Engineer: The target is the mercuric resistance operon regulatory protein from Alphaproteobacteria. The site is a largely helical surface, with nonpolar side chains bordered by arginines and small polar residues.

Target sequence: MLRRAELASRLGCNLETIRYYEKIGLLPEPARSPSGHRLYSNVDQLRLRFILRARDLGFRTEDVRSLLGINDGMPSCAEVMVLAEAHLKDIRNRILDLQQMERQLSEIMIGCTGGQTSDCALTDKLFESR

Starting minibinder, 91 residues: NDEGLTPRQRRRKRRIRKRAEKAVKELQEILKLFQQGNHEEAERLMKEFSKKYGISMYDIHWFLMAMIFMPGDPSILNEIRLAIEELLAAQ

This is the structural model for those sequences.
């Protein structure tokens, strides 16, 4: 069981994010210790991780609520597929954009490597902490 | 994490972990059926899983969602196993 601060740290989100998801019902109300501290189970942690990932992938809060089965019961596999397909086009476009970015950055870095790397501001920033 | 446990408690913990490891493998098989479009068989196995492990259809559904949304994360199966261990230990 984790306290809220430990949960936030482990998942890389802030405390207000956890409070928000509890307020809107995406996370259930956590258990409490005898001293009144909120305690989050492994199931709670996994649920929060799913919520954060789905939001990062561009699912709206309403879509996440449906995937979790909160409002109308558990969605069928077919309903999950419809939601996933609705986002699949956007995911494919993001992949294409990332591939184009990879090529552009690689060309910049090759150009800097072919010349003096100390003269390349991008290379200086990218490798500064290495 | 076995520190302070009696031999009986250690045996129970090992049994639960082994059962949870088997449960994760069964969830992976259910996910394969879902990905192959065999939704009827996948739902049947979810109901059997629920009865076998005493885990709600709600929790099973969302374990599968976690596997779908985080497919390249090797820690996700371990986290699901830990969640299942917790559910089994509470029974």

How do they meet?

Analyst: All structures and binding outcomes here are computer predictions, not measurements. The binder's third helix lies across target Leu46, Phe50 and Leu67. The following loop and fourth helix meet target Arg49 and Asn42, while the first two helices reach target Cys77.

Engineer: Each step mutates the template, the best binder so far. What about tyrosine 58 to phenylalanine, leucine 82 to phenylalanine and glutamate 86 to leucine?

Analyst: Third-helix Tyr58 hydrogen-bonds to target Arg47. In the fourth helix, Leu82 grazes target Asn42 and Glu86 hydrogen-bonds to it. The combination is predicted to be strongly deleterious, and no reliable pose emerges. Losing polar contacts may contribute, but the mutations cannot be separated.

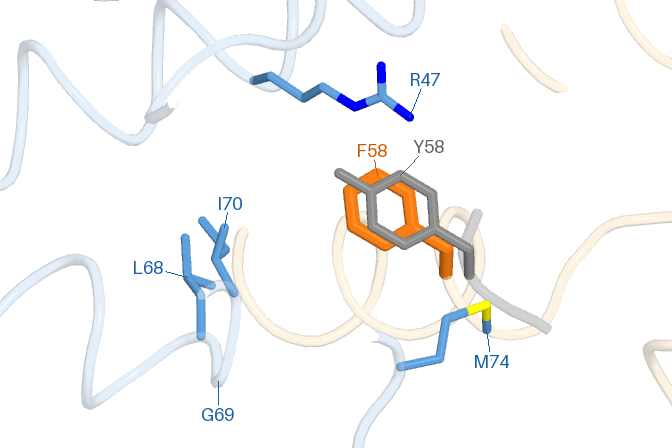
Tyrosine 58 to phenylalanine near target Arg47 and Leu68, with the old side chain gray, the new one orange and target residues blue. In every panel, a dashed line is a polar contact in that particular model; the text follows the consensus of the predictions, so the two can differ.

Engineer: And aspartate 73 to glycine with glutamate 86 to tryptophan?

Analyst: Loop residue Asp73 forms a salt bridge with target Arg49, and Glu86 contacts target Ser41 and Asn42. This step ranks lower. Trp86 rests against target Met1, Ser41 and Val43, Gly73 makes no lasting contact, and binder Ser75 loses its hydrogen bond to Arg49. The new packing apparently cannot replace the polar links.

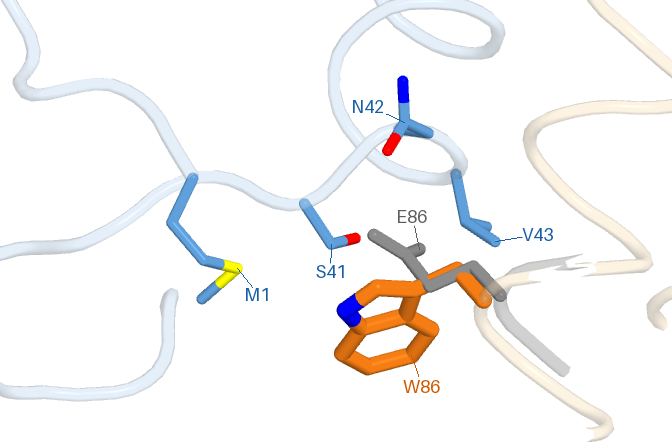
Glutamate 86 to tryptophan beside target Met1, Ser41, Asn42 and Val43.

Engineer: How about phenylalanine 34 to histidine, glutamate 43 to leucine and alanine 66 to lysine?

Analyst: First-helix Phe34 touches target Cys77 and Met81, second-helix Glu43 has no stable partner, and third-helix Ala66 meets target Leu46. The calculation heavily disfavors this set. Its placement is uncertain, though a long, charged lysine plausibly fits poorly against a nonpolar patch.

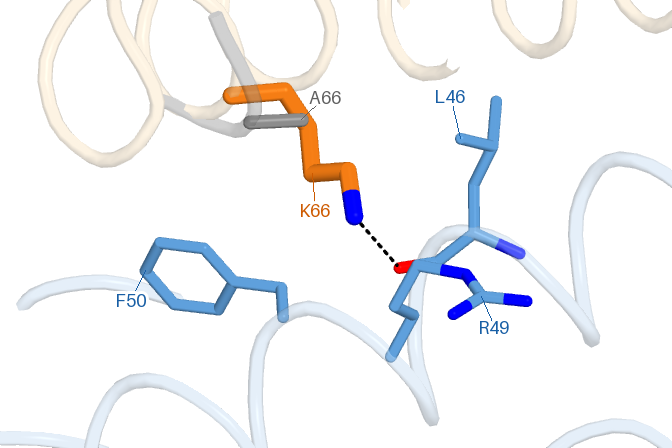
Alanine 66 to lysine near target Leu46, Arg49 and Phe50.

Engineer: What does tyrosine 58 to alanine do alone?

Analyst: It removes the ring and hydroxyl that engage target Arg47, and is predicted to be neutral, so the template stays. Ala58 makes no persistent contact, while binder Glu43 now touches target Cys77. The tyrosine's hydrogen bond seems dispensable.

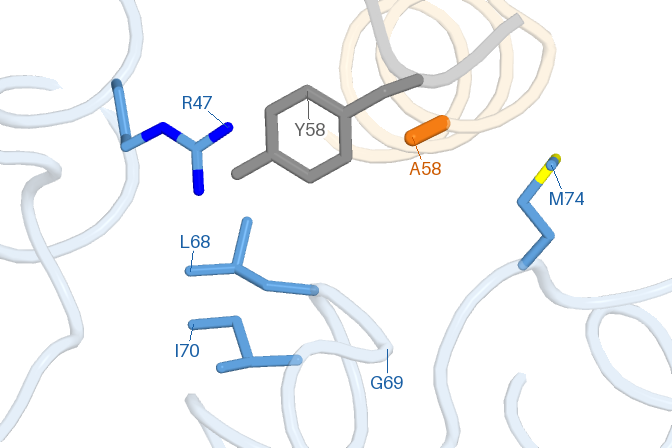
Tyrosine 58 to alanine near target Arg47 and Leu68.

Engineer: Take histidine 39 to methionine, alanine 66 to tryptophan and phenylalanine 69 to histidine.

Analyst: Second-helix His39 touches target Cys77, and Ala66 touches Leu46. Third-helix Phe69 nestles among target Phe50, Ala54, Phe59 and Leu67. The variant ranks far lower and lacks a dependable pose. Crowding at 66 or a more polar ring in that pocket could be responsible.

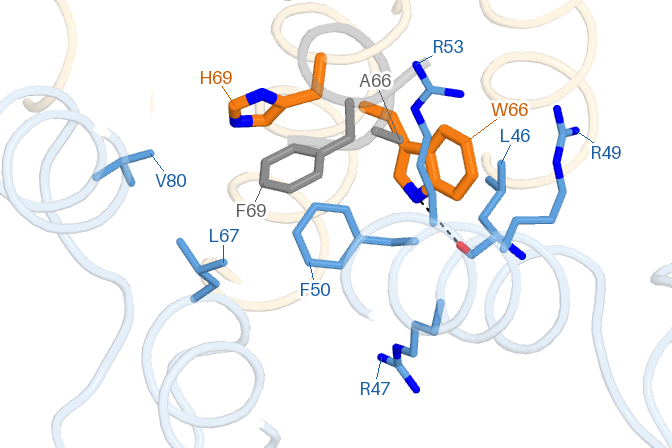
Phenylalanine 69 to histidine and alanine 66 to tryptophan near target Leu46, Phe50 and Leu67.

Engineer: What of phenylalanine 69 to tryptophan, alanine 83 to leucine and glutamate 86 to leucine?

Analyst: Phe69 occupies that pocket, fourth-helix Ala83 lies against target Asn42 and Val43, and Glu86 bonds to Asn42. These mutations are expected to hurt badly. With no trustworthy pose, I can only suggest overcrowding or lost hydrogen bonds.

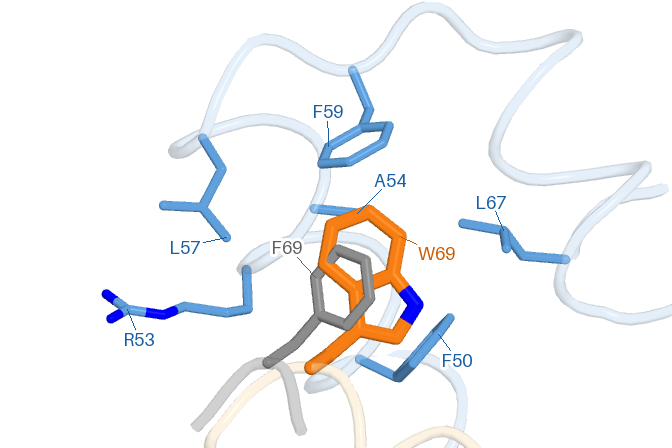
Phenylalanine 69 to tryptophan among target Phe50, Ala54, Phe59 and Leu67.

Engineer: And serine 75 to threonine, alanine 83 to tyrosine and glutamate 86 to aspartate?

Analyst: All sit in the fourth helix, where Ser75 hydrogen-bonds to target Arg49 and the others meet target Asn42. The result is inferior by the score. Its binding geometry is unresolved, so contacts cannot explain why.

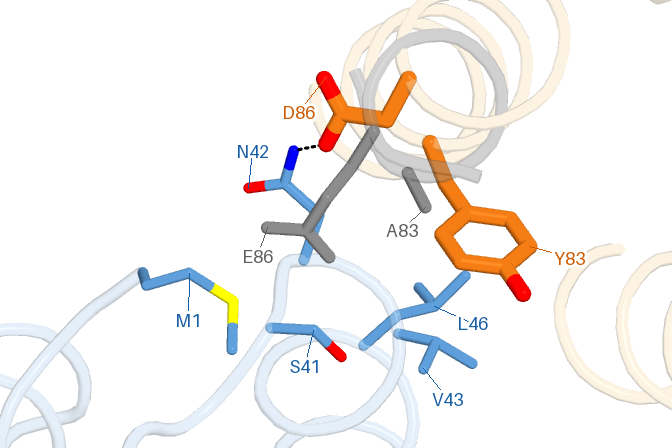
Glutamate 86 to aspartate and alanine 83 to tyrosine near target Ser41, Asn42 and Val43.

Engineer: How about glutamate 43 to methionine with methionine 70 to phenylalanine?

Analyst: Glu43 has no steady partner, while loop residue Met70 touches target Arg49, Phe50 and Arg53. The pair is predicted to be beneficial, and both enter the template. Met43 reaches target Cys77, Val80 and Met81, and Phe70 lies against both arginines. Binder His39 also gains target Met81. A flexible nonpolar chain probably suits that sulfur-rich patch better than a carboxylate, though either mutation could drive the gain.

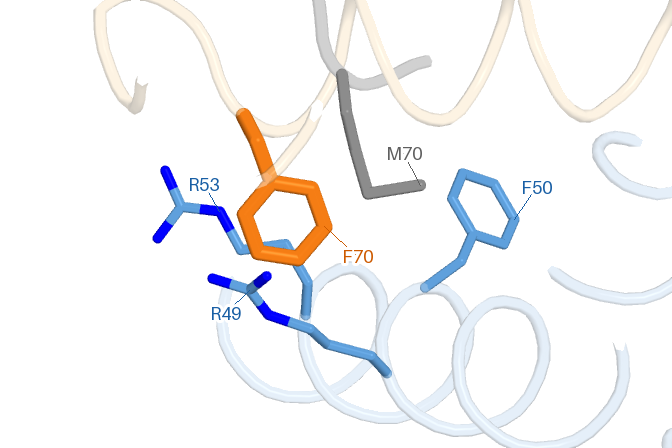
Methionine 70 to phenylalanine beside target Arg49, Phe50 and Arg53.

Engineer: What about tyrosine 58 to glycine?

Analyst: Tyr58 still hydrogen-bonds to target Arg47 in this template. The mutation ranks higher and is kept. Gly58 just brushes target Leu68, and binder Phe70 gains target Phe50. Glycine may let the helix settle differently, although the neutral alanine result comes from another template, so the comparison is indirect.

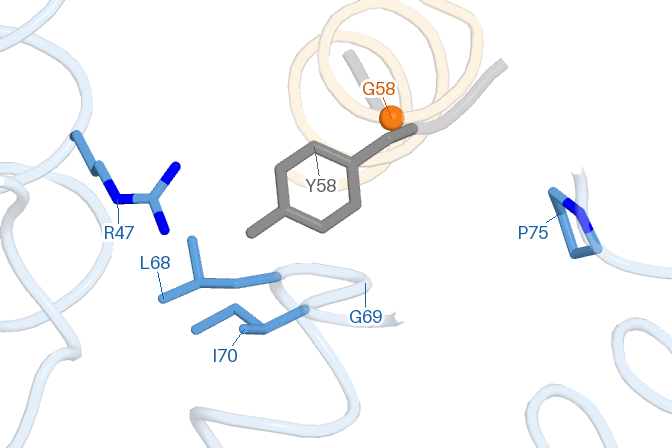
Tyrosine 58 to glycine near target Arg47 and Leu68.

Engineer: And glutamine 36 to glutamate?

Analyst: First-helix Gln36 makes no sustained target contact. The ranking is essentially unchanged, and the template stays. Glu36 also finds no partner, which may explain the indifference, though binder Trp62 loses touch with target Val43.

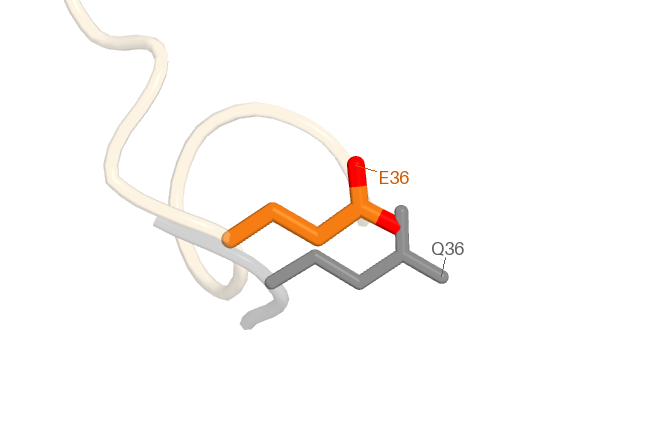
Glutamine 36 to glutamate, with no target residue close enough to draw.

Engineer: Consider tryptophan 62 to methionine with glutamate 86 to leucine.

Analyst: Third-helix Trp62 covers target Val43, Leu46, Arg47 and Leu68, while Glu86 hydrogen-bonds to target Ser41, Asn42 and the Val43 backbone. This pair is disfavored by the calculation. Met62 retains Leu46 and Arg47, and Leu86 touches only Ser41. Leucine's side chain cannot hydrogen-bond, a likely cost, though reduced packing at 62 may contribute.

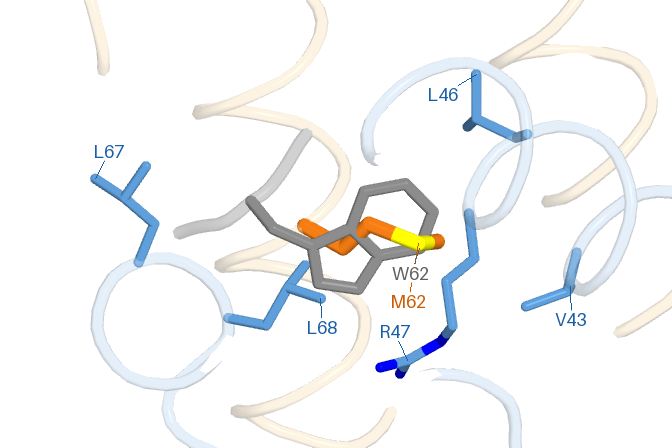
Tryptophan 62 to methionine near target Val43, Leu46, Arg47 and Leu68.

Engineer: What of methionine 57 to phenylalanine, tryptophan 62 to leucine and alanine 66 to serine?

Analyst: Along the third helix, Met57 touches target Met74, Trp62 covers the patch just described, and Ala66 skims target Phe50. The variant is superior by the score and becomes the template. Phe57 spans target Met74 and Cys77, Leu62 meets target Leu46, Arg47 and Phe50, and Ser66 touches Leu46. The helix may fit more snugly, but no single mutation can take the credit.

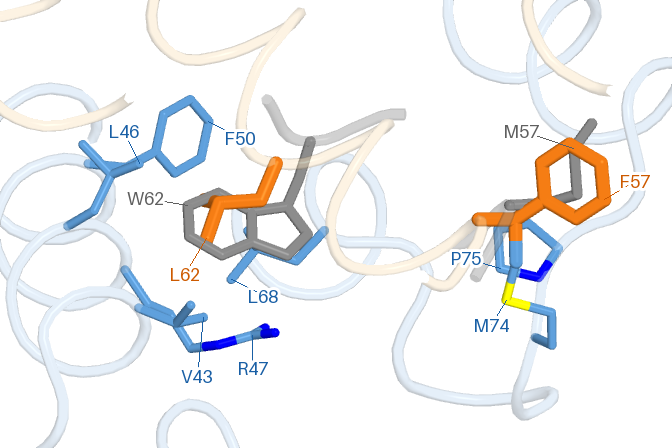
Tryptophan 62 to leucine and methionine 57 to phenylalanine near target Leu46, Phe50 and Met74.

Engineer: How about leucine 62 to arginine, phenylalanine 69 to glutamate and phenylalanine 70 to leucine?

Analyst: Leu62 and Phe69 both contact target Phe50 and its neighbours, and Phe70 rests on target Arg49 and Arg53. This step is predicted to be severely deleterious, with no credible pose. Burying charges on a nonpolar surface is a likely cause, because they must give up their surrounding water.

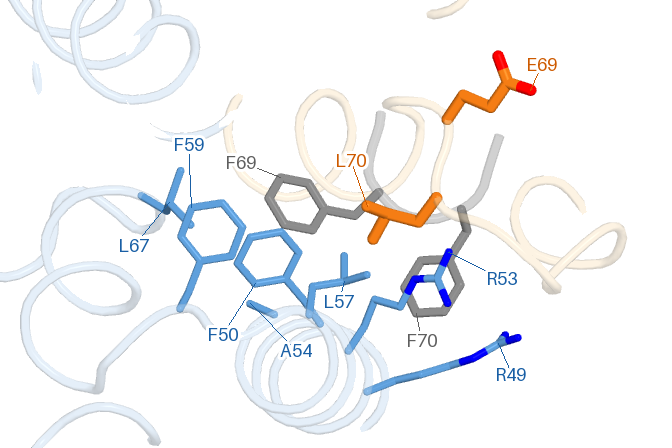
Phenylalanine 69 to glutamate and phenylalanine 70 to leucine, laid onto the earlier design's pose near target Phe50, Arg53 and Phe59.

Engineer: And histidine 39 to aspartate, methionine 43 to leucine and leucine 62 to isoleucine?

Analyst: His39 touches target Met81, Met43 touches Cys77 and Met81, and Leu62 meets Leu46, Arg47 and Phe50. Together the mutations are expected to hurt. Asp39 only grazes target Ser76 and Cys77, Leu43 has no lasting contact, and Ile62 misses Phe50. Weaker packing on both patches probably outweighs contacts gained elsewhere.

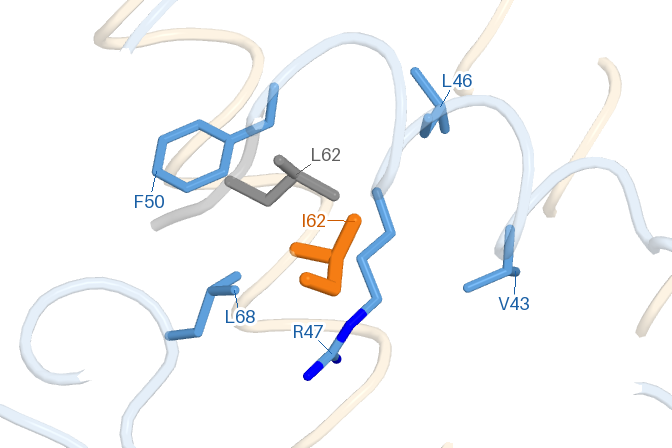
Leucine 62 to isoleucine near target Leu46, Arg47 and Phe50.

Engineer: What about alanine 83 to leucine with glutamate 86 to aspartate?

Analyst: Ala83 sits against target Asn42 and Val43, while Glu86 touches target Ser41 and bonds to the Asn42 backbone. The pair ranks lower. Leu83 adds target Leu46, and Asp86 hydrogen-bonds to Asn42 but loses the backbone link. Binder Ser75 also releases target Arg49. Extra bulk and a shorter acid may shift the fourth helix.

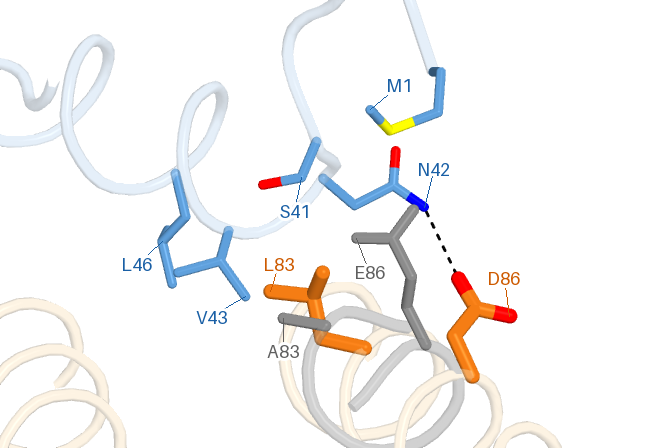
Alanine 83 to leucine and glutamate 86 to aspartate near target Asn42, Val43 and Leu46.

Engineer: And serine 56 to methionine?

Analyst: Ser56, in a loop, lightly brushes target Met74. The mutation is predicted to be neutral and is not kept. Met56 finds no stable contact, suggesting a peripheral position.

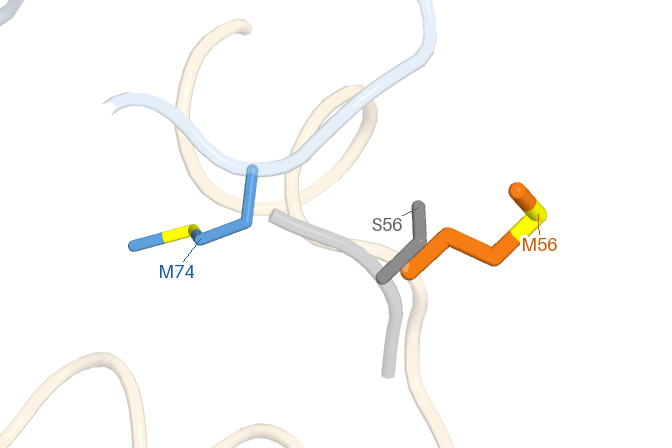
Serine 56 to methionine near target Met74.

Engineer: Take histidine 39 to isoleucine with alanine 83 to tyrosine.

Analyst: His39 contacts target Met81, and Ala83 contacts target Asn42 and Val43. The variant is markedly inferior by the score. Ile39 meets target Cys77 and Val80, and Tyr83 meets target Asn42 and Leu46, but binder Asp73 and Ser75 both lose their links to target Arg49. The large ring may displace that part of the binder, consistent with the other bulky replacements at 83.

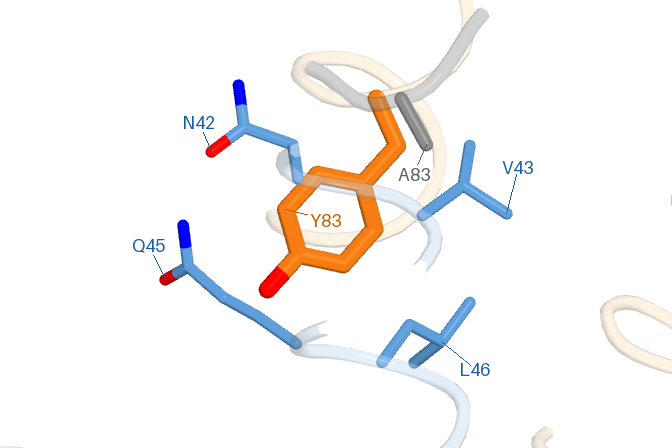
Alanine 83 to tyrosine beside target Asn42, Val43 and Leu46.

Engineer: What does phenylalanine 57 to tyrosine do?

Analyst: Phe57 lies against target Met74 and Cys77. The calculation has no clear preference, so the template stays. Tyr57 keeps Met74 but loses Cys77, while binder Met43 gains target Val80. The added hydroxyl appears to offer little.

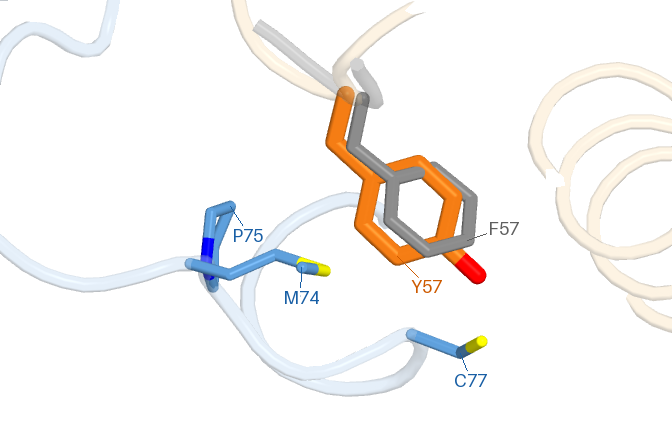
Phenylalanine 57 to tyrosine near target Met74, Pro75 and Cys77.

Engineer: Which design is best overall?

Analyst: The current template, which ranks far above the start and has a confidently predicted interface. It carries glutamate 43 to methionine, methionine 57 to phenylalanine, tyrosine 58 to glycine, tryptophan 62 to leucine, alanine 66 to serine and methionine 70 to phenylalanine.

Final sequence: NDEGLTPRQRRRKRRIRKRAEKAVKELQEILKLFQQGNHEEAMRLMKEFSKKYGISFGDIHLFLMSMIFFPGDPSILNEIRLAIEELLAAQ

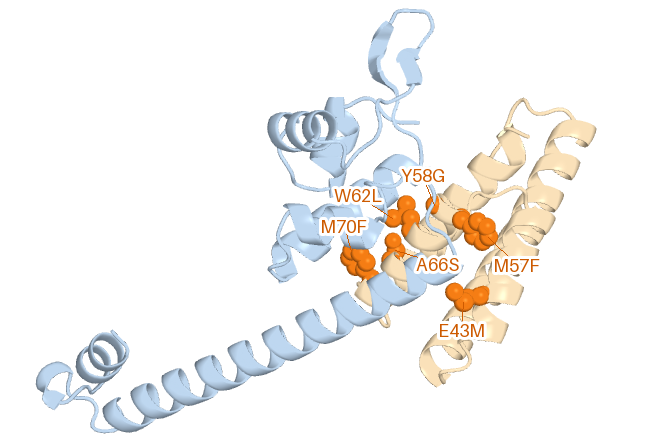
The final complex, with the target pale blue, the binder pale orange and side chains that differ from the start as orange spheres.

Engineer: So what does this target want from a binder?

Analyst: The predictions favor a nonpolar core, with binder Phe69 in the pocket around target Phe50 and Phe59, Leu62 and Met65 alongside, and a small residue at 66. At the target's Met74, Cys77 and Met81 patch, they favor methionine at binder 43 and an aromatic ring at 57. Binder position 58 needs no side chain.

Around that core, the favored design lays Phe70 against target Arg49 and Arg53, and gives Arg49 polar partners in Asp73, Ser75 and Glu79. It keeps a small Ala83 and a hydrogen-bonding Glu86 beside target Asn42.

The calculation disfavors variants with charge at binder 62, 66 or 69, bulk at 66 or 83, or replacements for Phe69 or Glu86. Those warnings all come from combined mutations, so each position's share remains an inference.